An antibody Fv against the Photosystem I iron-sulfur center

The surface our binder covers is a short helix and the loop that follows it, with a second loop alongside and a few lysines at the edge. It belongs to a bacterial protein, the Photosystem I iron-sulfur center.

Here is the target: MAKVKGAVVVDTEKCKGCNLCVVECPTNVLALSPNVNGKGYNYAYMENPDACIGCANCGLVCPDNVITVYKVKLQEA

And here is the starting Fv: VH: QVQLVQSGAEVKKPGASVKVSCKASGYTSTNYQLHWVRQAPGQGLEWMGYINPGYDYTKYNEKFRGKATMTSDTSASTAYMELSSLRSDDTAVYYCARRGKYSLAFAYWGQGTTVTVSS VL: DIVMTQSPSTLSASVGDRVTITCKASQDVDDYLAWYQQKPGKAPKLLISDADDLESGVPSRFSGSGSGTEFTLTISSLQPDDFATYFCQQSHGSSTTFGQGTKLEIK

Predicted complex (target, then binder):
């Protein structure tokens, strides 16, 4: 059965740590980092990258538009 | 192995409330959103919202905000949906559903809970 | 909100027929489109995910196609077990919506 693999890239310095992308991720890829960026925010990152299916919901819900999503279909899974 | 087992049918009077449960087994419930879908008699499917039990986070279809309250008990792997101020047009079958492992489609469904509101 | 419109609403067909059901989205939903079969008194059953991915255990006479705003479900040779109601569902973004359903009846 074909599978997809996704990846999420966060512009961590522009992230304000609102947590929307984390709580709305259907596959629980994202978390807020225990570290802070230069503005003091706990930025989003991929805690569980292997779970990403590339659905782009995190980018759609981000109010700061700091998330880019990539998707590749794995033809021979 | 994944199973969603819902509570039994309910008959209620207008103005009452009802709480439907959905017990998950065969997977770690905090790893998946649990969705609620209603189907009025002879009608299509309506998405009501979901709960993400891992974060105690709910997202509602705005149509049902104020009518439905979704909660979970993660130690029991059970989600709940409470319907308040019941009216006759709340009569429906209520399903819980979960996505498949590799897609957003609802691969797993509870058996449905019929809620009948009549005077 | 993304509106999903199915056509036809009711379809009469005979065993052995090739049947096509169409689902149109009001906005581009990429390939985040699923098809379900539902029989009276039962929960919906997932047939197709991601527009064209046949779910395990679903007969190969079922197939899906399309992307963006127009999608089809095809049953290549209708069997008696296939008389049911069919729903499409989009899951693009943070919410999801179902089509109104297509009832497939015996002719």
């Amino acid at each position: 059965m074909a599978k997809v693999k996704g990846a999420v890239v966060v512009d961590t310095e522009k992230c304000k740590g609102c947590n929307l992308c984390v709580v709305e991720c259907p596959t629980n890829v994202l978390a807020l980092s225990p570290n802070v960026n230069g503005k003091g925010y706990n930025y989003a990152y991929m805690e569980n990258p292997d779970a990403c299916i590339g659905c782009a919901n995190c980018g759609l819900v981000c109010p700061d538009n700091v998330i880019t999503v990539y998707k590749v279909k794995l033809q021979e899974a | 192995q994944v199973q969603l087992v819902q509570s039994g049918a309910e008959v209620k009077k207008p103005g009452a409330s009802v709480k439907v449960s959905c017990k998950a087994s065969g997977y770690t419930s905090t790893n998946y959103q649990l969705h609620w879908v209603r189907q009025a008699p002879g009608q299509g499917l309506e998405w009501m919202g979901y709960i993400n039990p891992g974060y105690d986070y709910t997202k509602y279809n705005e149509k049902f905000r104020g009518k439905a309250t979704m909660t979970s008990d993660t130690s029991a792997s059970t989600a709940y949906m409470e319907l308040s101020s019941l009216r006759s047009d709340d009569t429906a079958v209520y399903y819980c559903a979960r996505r498949g492992k590799y897609s957003l489609a609802f691969a797993y469904w509870g058996q449905g809970t019929t809620v009948t509101v009549s005077s | 909100d993304i509106v999903m419109t199915q056509s036809p609403s009711t379809l009469s067909a005979s065993v052995g027929d090739r049947v096509t059901i169409t689902c149109k989205a009001s906005q581009d939903v990429d390939d985040y489109l699923a098809w379900y079969q539902q029989k009276p008194g039962k929960a919906p059953k997932l047939l197709i995910s991601d527009a064209d991915d046949l779910e395990s255990g679903v007969p190969s006479r079922f197939s899906g196609s399309g992307s963006g705003t127009e999608f089809t479900l095809t049953i290549s040779s209708l069997q008696p077990d296939d008389f049911a109601t069919y729903f499409c569902q989009q899951s693009h973004g943070s919410s999801t919506t179902f089509g109104q359903g297509t009832k497939l009846e015996i002719k």

Every structure and every verdict on binding comes from computed predictions, with nothing measured. Binder residues carry H: or L: for the heavy or light chain, each numbered sequentially, and target residues have no prefix.

At the outset, the heavy chain covers Val22 through Asn28, while the light chain reaches Gly54, Cys55, Asn57, Lys71 and Lys73. Each step starts from the best design so far and is compared with it, and mutations carry forward only where I say so.

We begin with proline in place of H:Gln33, a CDR-H1 residue resting against Pro26. This is expected to reduce affinity sharply. No reliable pose emerges, perhaps because proline distorts the local backbone.

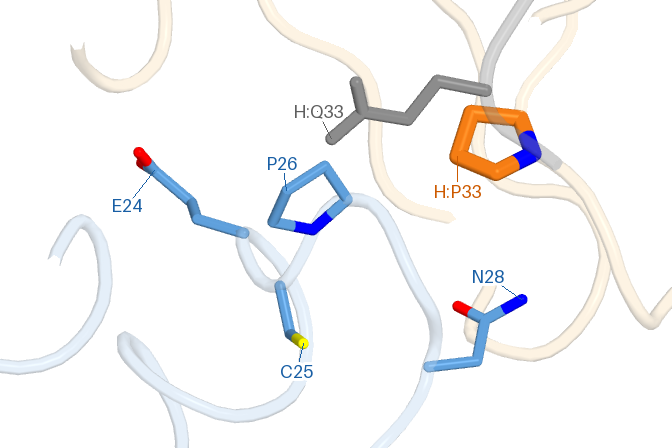
Proline in place of H:Gln33, with the old side chain gray, the new one orange, and target residues Glu24, Cys25, Pro26 and Asn28 blue. The close-ups each come from a single predicted structure, whose polar contacts are dashed; the text follows the consensus of the predictions, so the two can differ.

Next comes isoleucine in place of L:Leu54, in CDR-L2, which has no lasting contact with the target. Predicted binding hardly changes. Isoleucine makes no lasting contact either, which probably explains why.

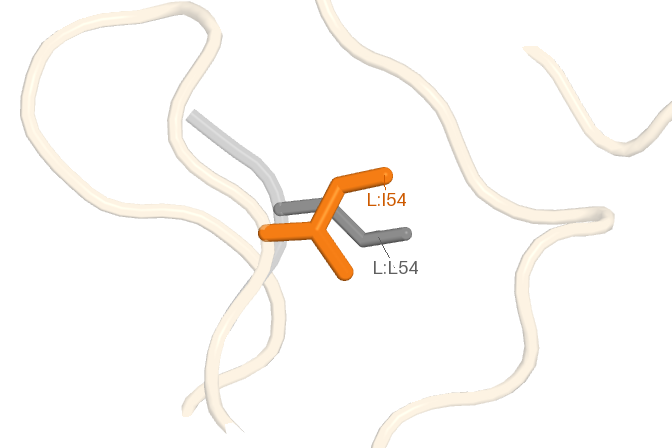
Isoleucine in place of L:Leu54, with no target residue near enough to draw.

Now we combine aspartate in place of H:Gln33, histidine in place of H:Asn52 and threonine in place of L:Ser94. The originals respectively touch Pro26, hydrogen-bond to the Val23 backbone and make a backbone hydrogen bond to Asn57. The variant is predicted to bind more weakly. Aspartate only grazes Pro26, histidine brushes Asn28, and threonine meets Val61. Hydrogen bonds appear elsewhere, but H:Arg99 loses its bond to Pro26 and its contact with Thr27, suggesting a looser hold on that loop.

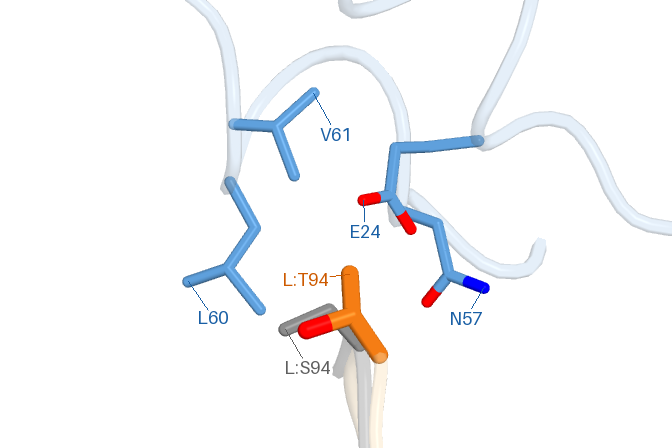
Threonine in place of L:Ser94, near Asn57, Leu60 and Val61.

What about methionine in place of H:Gln33, over Pro26? It is expected to enhance affinity, and we carry it forward. Methionine lies against both Glu24 and Pro26, so a flexible, nonpolar side chain seems to fill this spot better.

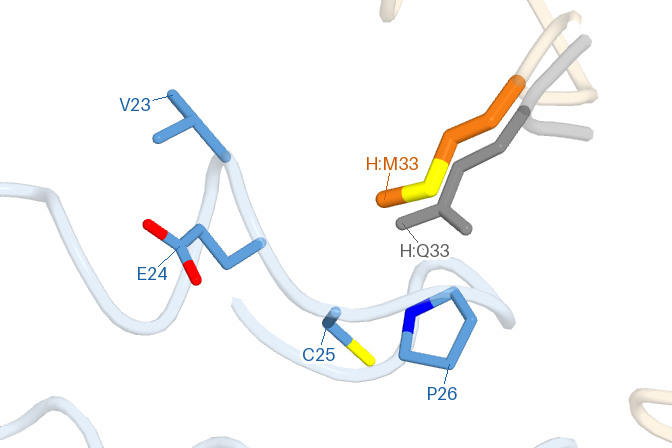
Methionine in place of H:Gln33, beside Val23 through Pro26.

The next step puts threonine in place of H:Asn52, arginine in place of H:Tyr57 and isoleucine in place of L:Tyr32. The asparagine bonds to Val23, H:Tyr57 covers Val23 and Glu24, and L:Tyr32 touches Cys55 and hydrogen-bonds to Gly54 and Lys71. Together they are predicted to impair binding severely. The Fv cannot be placed with confidence, and we cannot single out a culprit.

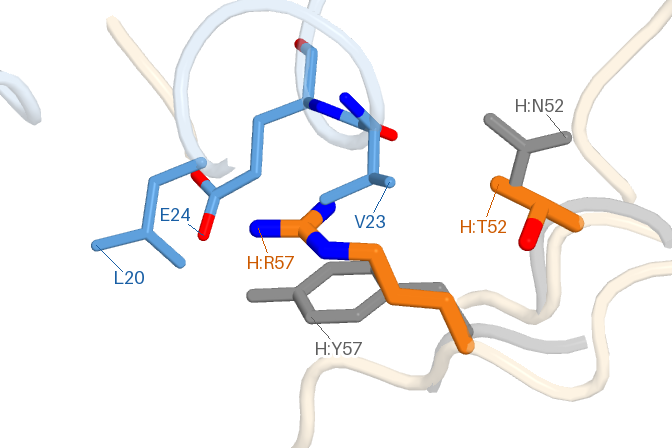
Arginine in place of H:Tyr57 and threonine in place of H:Asn52, overlaid on the earlier pose near Leu20, Val23 and Glu24.

In CDR-L1, we try serine in place of L:Asp30, which now forms a salt bridge with Lys71. That is expected to hurt. Serine keeps no steady contact, and neighboring L:Asp31 loses a bridge to Lys73. Negative charge apparently suits these lysines.

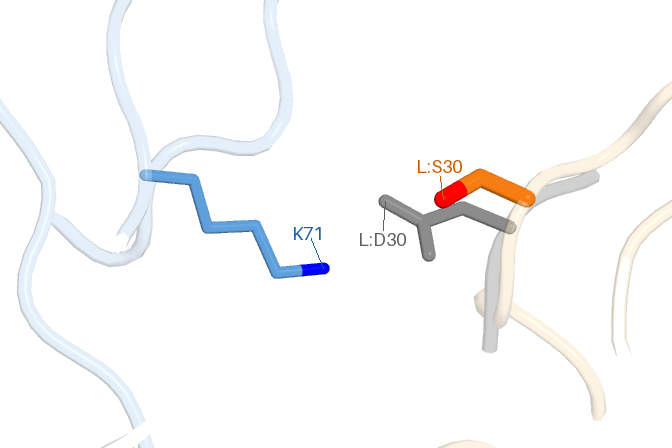
Serine in place of L:Asp30, near Lys71.

Then come serine in place of H:Asn31, glutamine in place of H:Arg99 and methionine in place of H:Tyr102. The asparagine's backbone bonds to Asn28, while in CDR-H3 the arginine holds Pro26 and Thr27 and the tyrosine touches Met1 and Ala2. This set is expected to reduce affinity. The hydrogen bonds survive, but the Thr27 contact goes, and methionine shifts to Ala51 and Ile53. Either change in packing might be responsible.

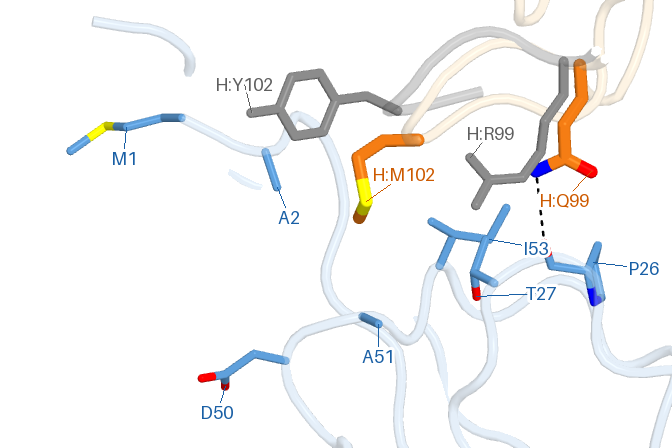
Methionine in place of H:Tyr102 and glutamine in place of H:Arg99, with Met1, Ala2, Pro26, Thr27, Ala51 and Ile53.

Consider lysine in place of H:Tyr57, the CDR-H2 ring that lies on Val23 and Glu24 and hydrogen-bonds to the latter. This variant is predicted to bind far more weakly. Its pose is uncertain, but a positive charge near Glu24 seems a poor substitute for the ring and its hydroxyl.

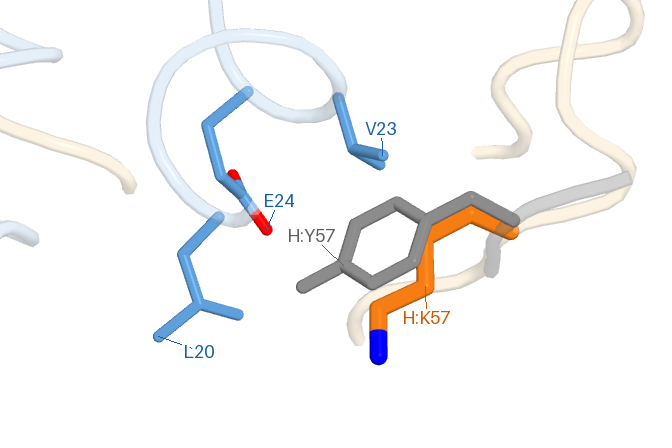
Lysine in place of H:Tyr57, near Leu20, Val23 and Glu24.

Over in CDR-L3, we try threonine alone in place of L:Ser94, whose backbone bonds to Asn57. Expected affinity stays about level. The bond persists, presumably because it needs no particular side chain, and an added contact with Val61 brings no evident gain.

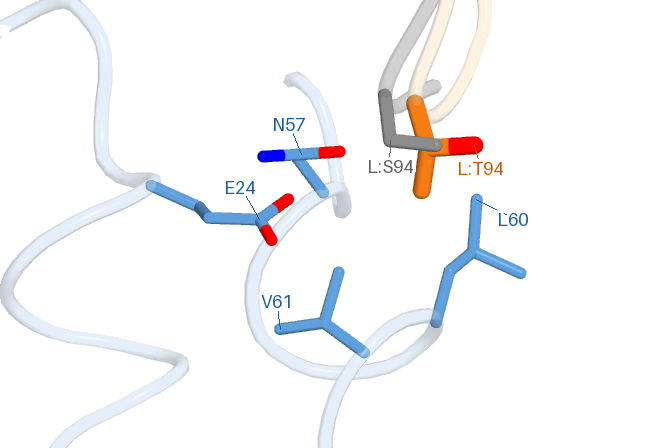
Threonine in place of L:Ser94, with Asn57, Leu60 and Val61.

Now take tryptophan in place of H:Tyr57, again over Val23 and Glu24. It is expected to hurt badly. The larger ring reaches Leu20 as well, but the hydrogen bond to Glu24 disappears, and H:Lys59 stops packing against that glutamate. Tyrosine's particular fit seems to matter more than aromatic bulk.

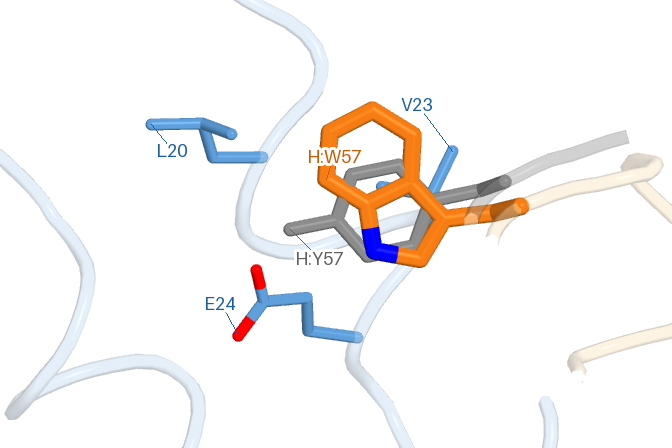
Tryptophan in place of H:Tyr57, beside Leu20, Val23 and Glu24.

We move to serine in place of H:Asn52, leucine in place of L:Tyr32 and serine in place of L:Asp53. The first original bonds to Val23, the second engages Gly54, Cys55 and Lys71, and the third forms a salt bridge with Lys3. The combination is predicted to impair binding greatly. There is no dependable pose, though losing several polar partners at once is a plausible cause.

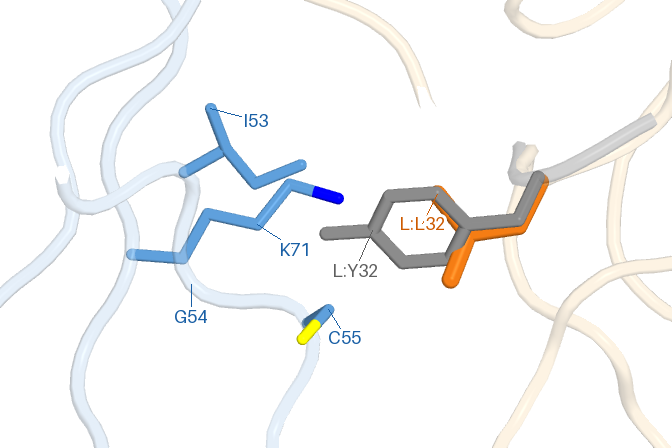
Leucine in place of L:Tyr32, overlaid on the earlier pose near Gly54, Cys55 and Lys71.

Another step brings proline in place of H:Met33, leucine in place of H:Asn52 and tyrosine in place of H:Lys101. The methionine covers Glu24 and Pro26, the asparagine bonds to Val23, and the lysine has no stable contact. The result is predicted to bind much more weakly. Its placement is unresolved, echoing the earlier proline, although the other mutations may contribute.

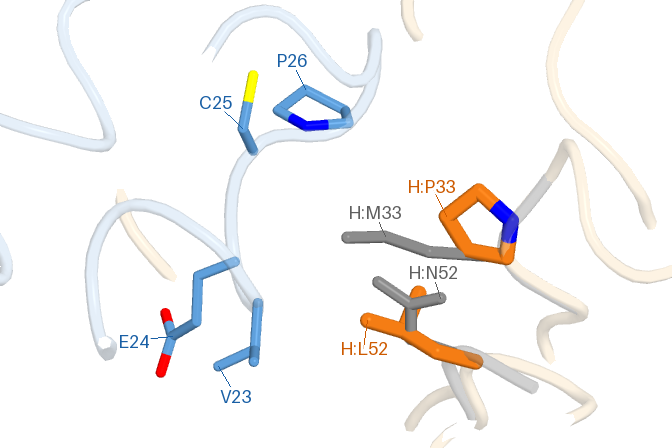
Proline in place of H:Met33 and leucine in place of H:Asn52, overlaid on the earlier pose beside Val23 through Pro26.

Next we have asparagine in place of H:Tyr55, arginine in place of H:Lys59 and glycine in place of L:Ser94. These positions supply, in turn, packing against Val22 and Val23, a salt bridge to Glu24 and the bond to Asn57. This is expected to reduce affinity steeply. With no trustworthy structure, uncovering the valines is only one possible explanation.

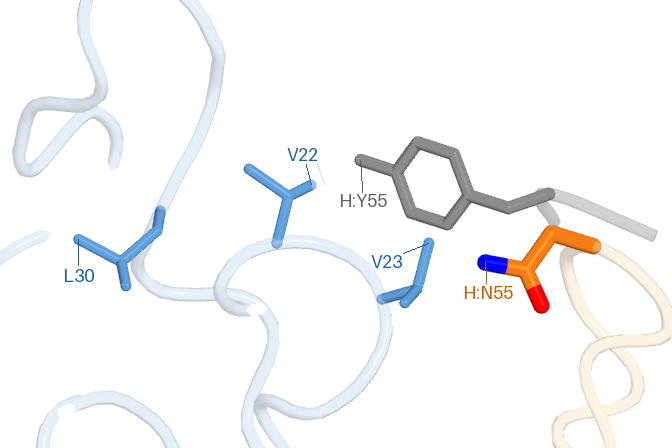
Asparagine in place of H:Tyr55, near Val22, Val23 and Leu30.

Suppose we put lysine in place of H:Met33, glycine in place of H:Arg99 and threonine in place of L:Ser94. The heavy-chain pair flanks Pro26, and the serine bonds to Asn57. The mutations are expected to hurt a great deal. Lysine still covers Glu24 and Pro26 and adds a bond to the Glu24 backbone, and threonine touches Asn57, but glycine holds nothing. Since threonine alone is neutral, suspicion falls on the missing arginine or the new lysine.

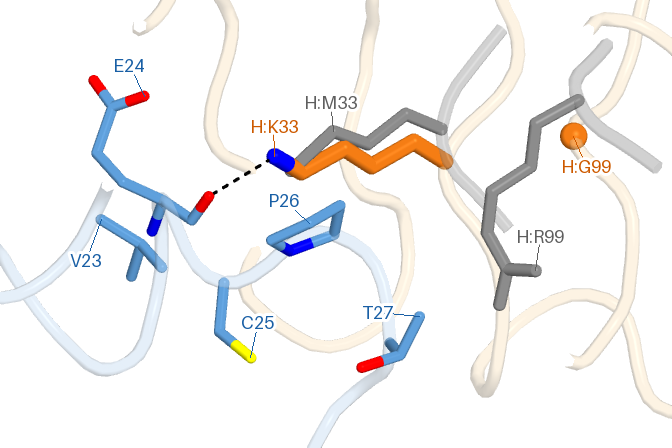
Lysine in place of H:Met33 and glycine in place of H:Arg99, along Val23 through Thr27.

Then we try tyrosine in place of H:Arg99, glycine in place of H:Leu104 and tyrosine in place of L:Asp31. The arginine holds Pro26 and Thr27, the leucine lies against Pro26 and Ile53, and the aspartate pairs with Lys71 and Lys73. This is predicted to impair binding heavily. No convincing pose results, possibly because packing and charge pairing suffer together.

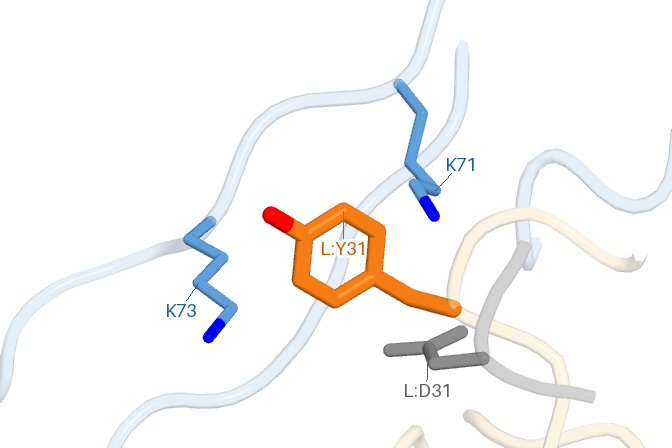
Tyrosine in place of L:Asp31, near Lys71 and Lys73.

Now come phenylalanine in place of H:Met33, phenylalanine in place of L:His92 and glycine in place of L:Ser94. The methionine covers Glu24 and Pro26, the histidine has no steady partner, and the serine bonds to Asn57. The trio is predicted to improve binding and becomes the best design so far. H:Phe33 spans Glu24, Cys25 and Pro26, L:Phe92 reaches Leu60, and glycine keeps the backbone bond, while H:Lys59 loses its packing on Glu24 but keeps the salt bridge. Broader nonpolar contact is the likely benefit, though no single mutation can claim it.

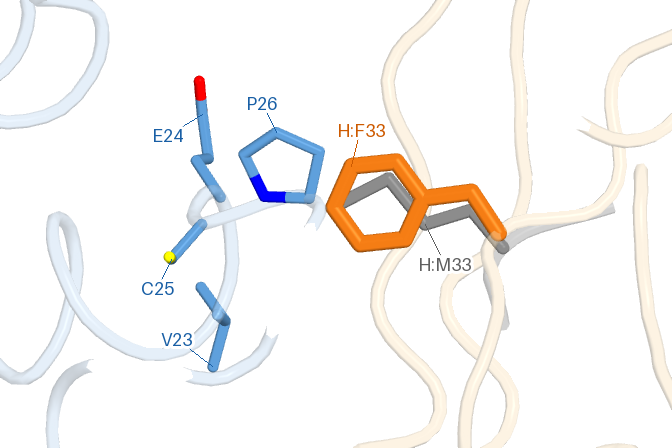
Phenylalanine in place of H:Met33, beside Val23 through Pro26.

From there we test isoleucine in place of L:Tyr32, which rests on Cys55 and hydrogen-bonds to Lys71 and the Gly54 and Cys55 backbone. Predicted affinity is essentially unchanged. Isoleucine retains only the packing on Cys55, so those hydrogen bonds appear dispensable here.

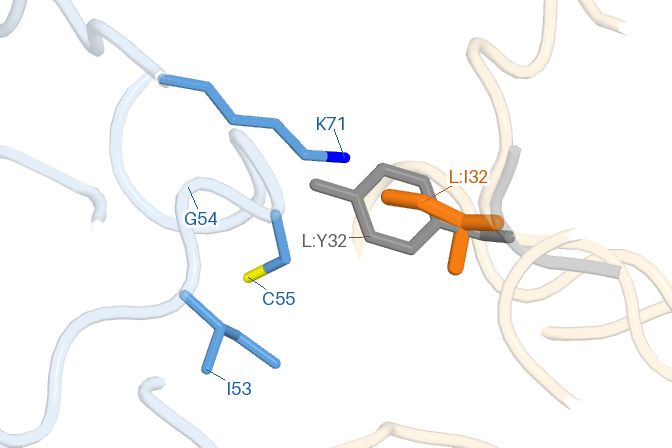
Isoleucine in place of L:Tyr32, with Gly54, Cys55 and Lys71.

We also try tyrosine in place of H:Asn52, aspartate in place of L:Phe92 and leucine in place of L:Gly94, whose partners are Val23, Leu60 and Asn57 respectively. This variant is predicted to bind far more weakly. Its pose is unclear, but crowding, or a charge beside nonpolar Leu60, could be to blame.

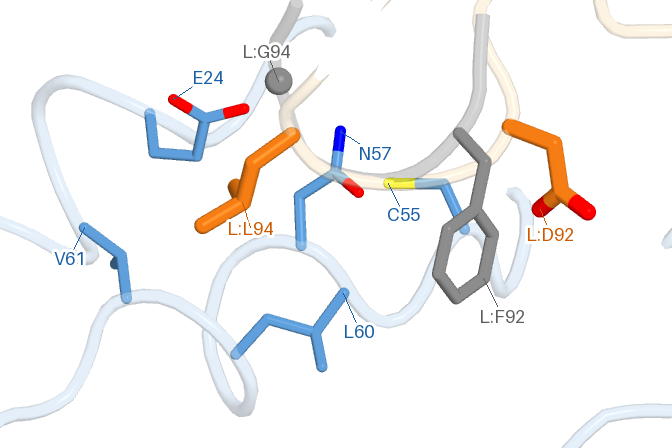
Leucine in place of L:Gly94 and aspartate in place of L:Phe92, near Cys55, Asn57, Leu60 and Val61.

The best design overall therefore carries H:Phe33, L:Phe92 and L:Gly94, and it is predicted to bind much more tightly than the starting Fv.

Here is its sequence: VH: QVQLVQSGAEVKKPGASVKVSCKASGYTSTNYFLHWVRQAPGQGLEWMGYINPGYDYTKYNEKFRGKATMTSDTSASTAYMELSSLRSDDTAVYYCARRGKYSLAFAYWGQGTTVTVSS VL: DIVMTQSPSTLSASVGDRVTITCKASQDVDDYLAWYQQKPGKAPKLLISDADDLESGVPSRFSGSGSGTEFTLTISSLQPDDFATYFCQQSFGGSTTFGQGTKLEIK

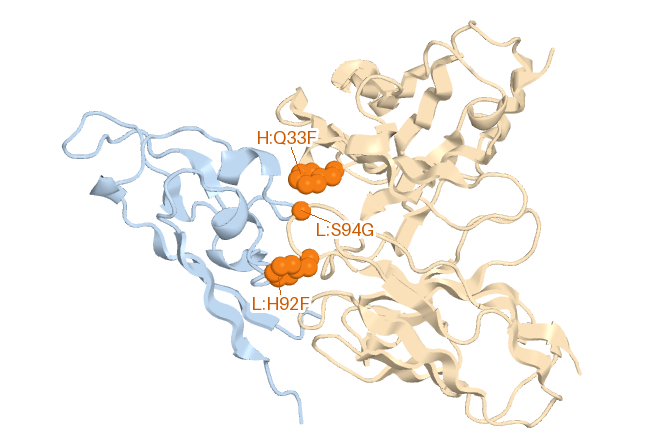
The whole final complex, with the target pale blue, the binder pale orange and side chains that differ from the start as orange spheres.

So what does this target want? The predictions favor a sizable nonpolar side chain, methionine or phenylalanine, at H:33 over Glu24 and Pro26, tyrosine at H:57 against Val23 and Glu24, and an acidic residue at L:30 facing Lys71. Less directly, from combined mutations, they favor phenylalanine at L:92 against Leu60, and keeping H:Asn52, H:Tyr55 and H:Lys59 along the helix, H:Arg99 and H:Leu104 around Pro26, and L:Asp31 and L:Asp53 by the lysines. There is some freedom at L:94, where serine, threonine and glycine can all supply the backbone bond, and at L:32, where isoleucine serves about as well as tyrosine. The predictions argue against proline at H:33, lysine or tryptophan at H:57, and stripping negative charge from the light chain's edge.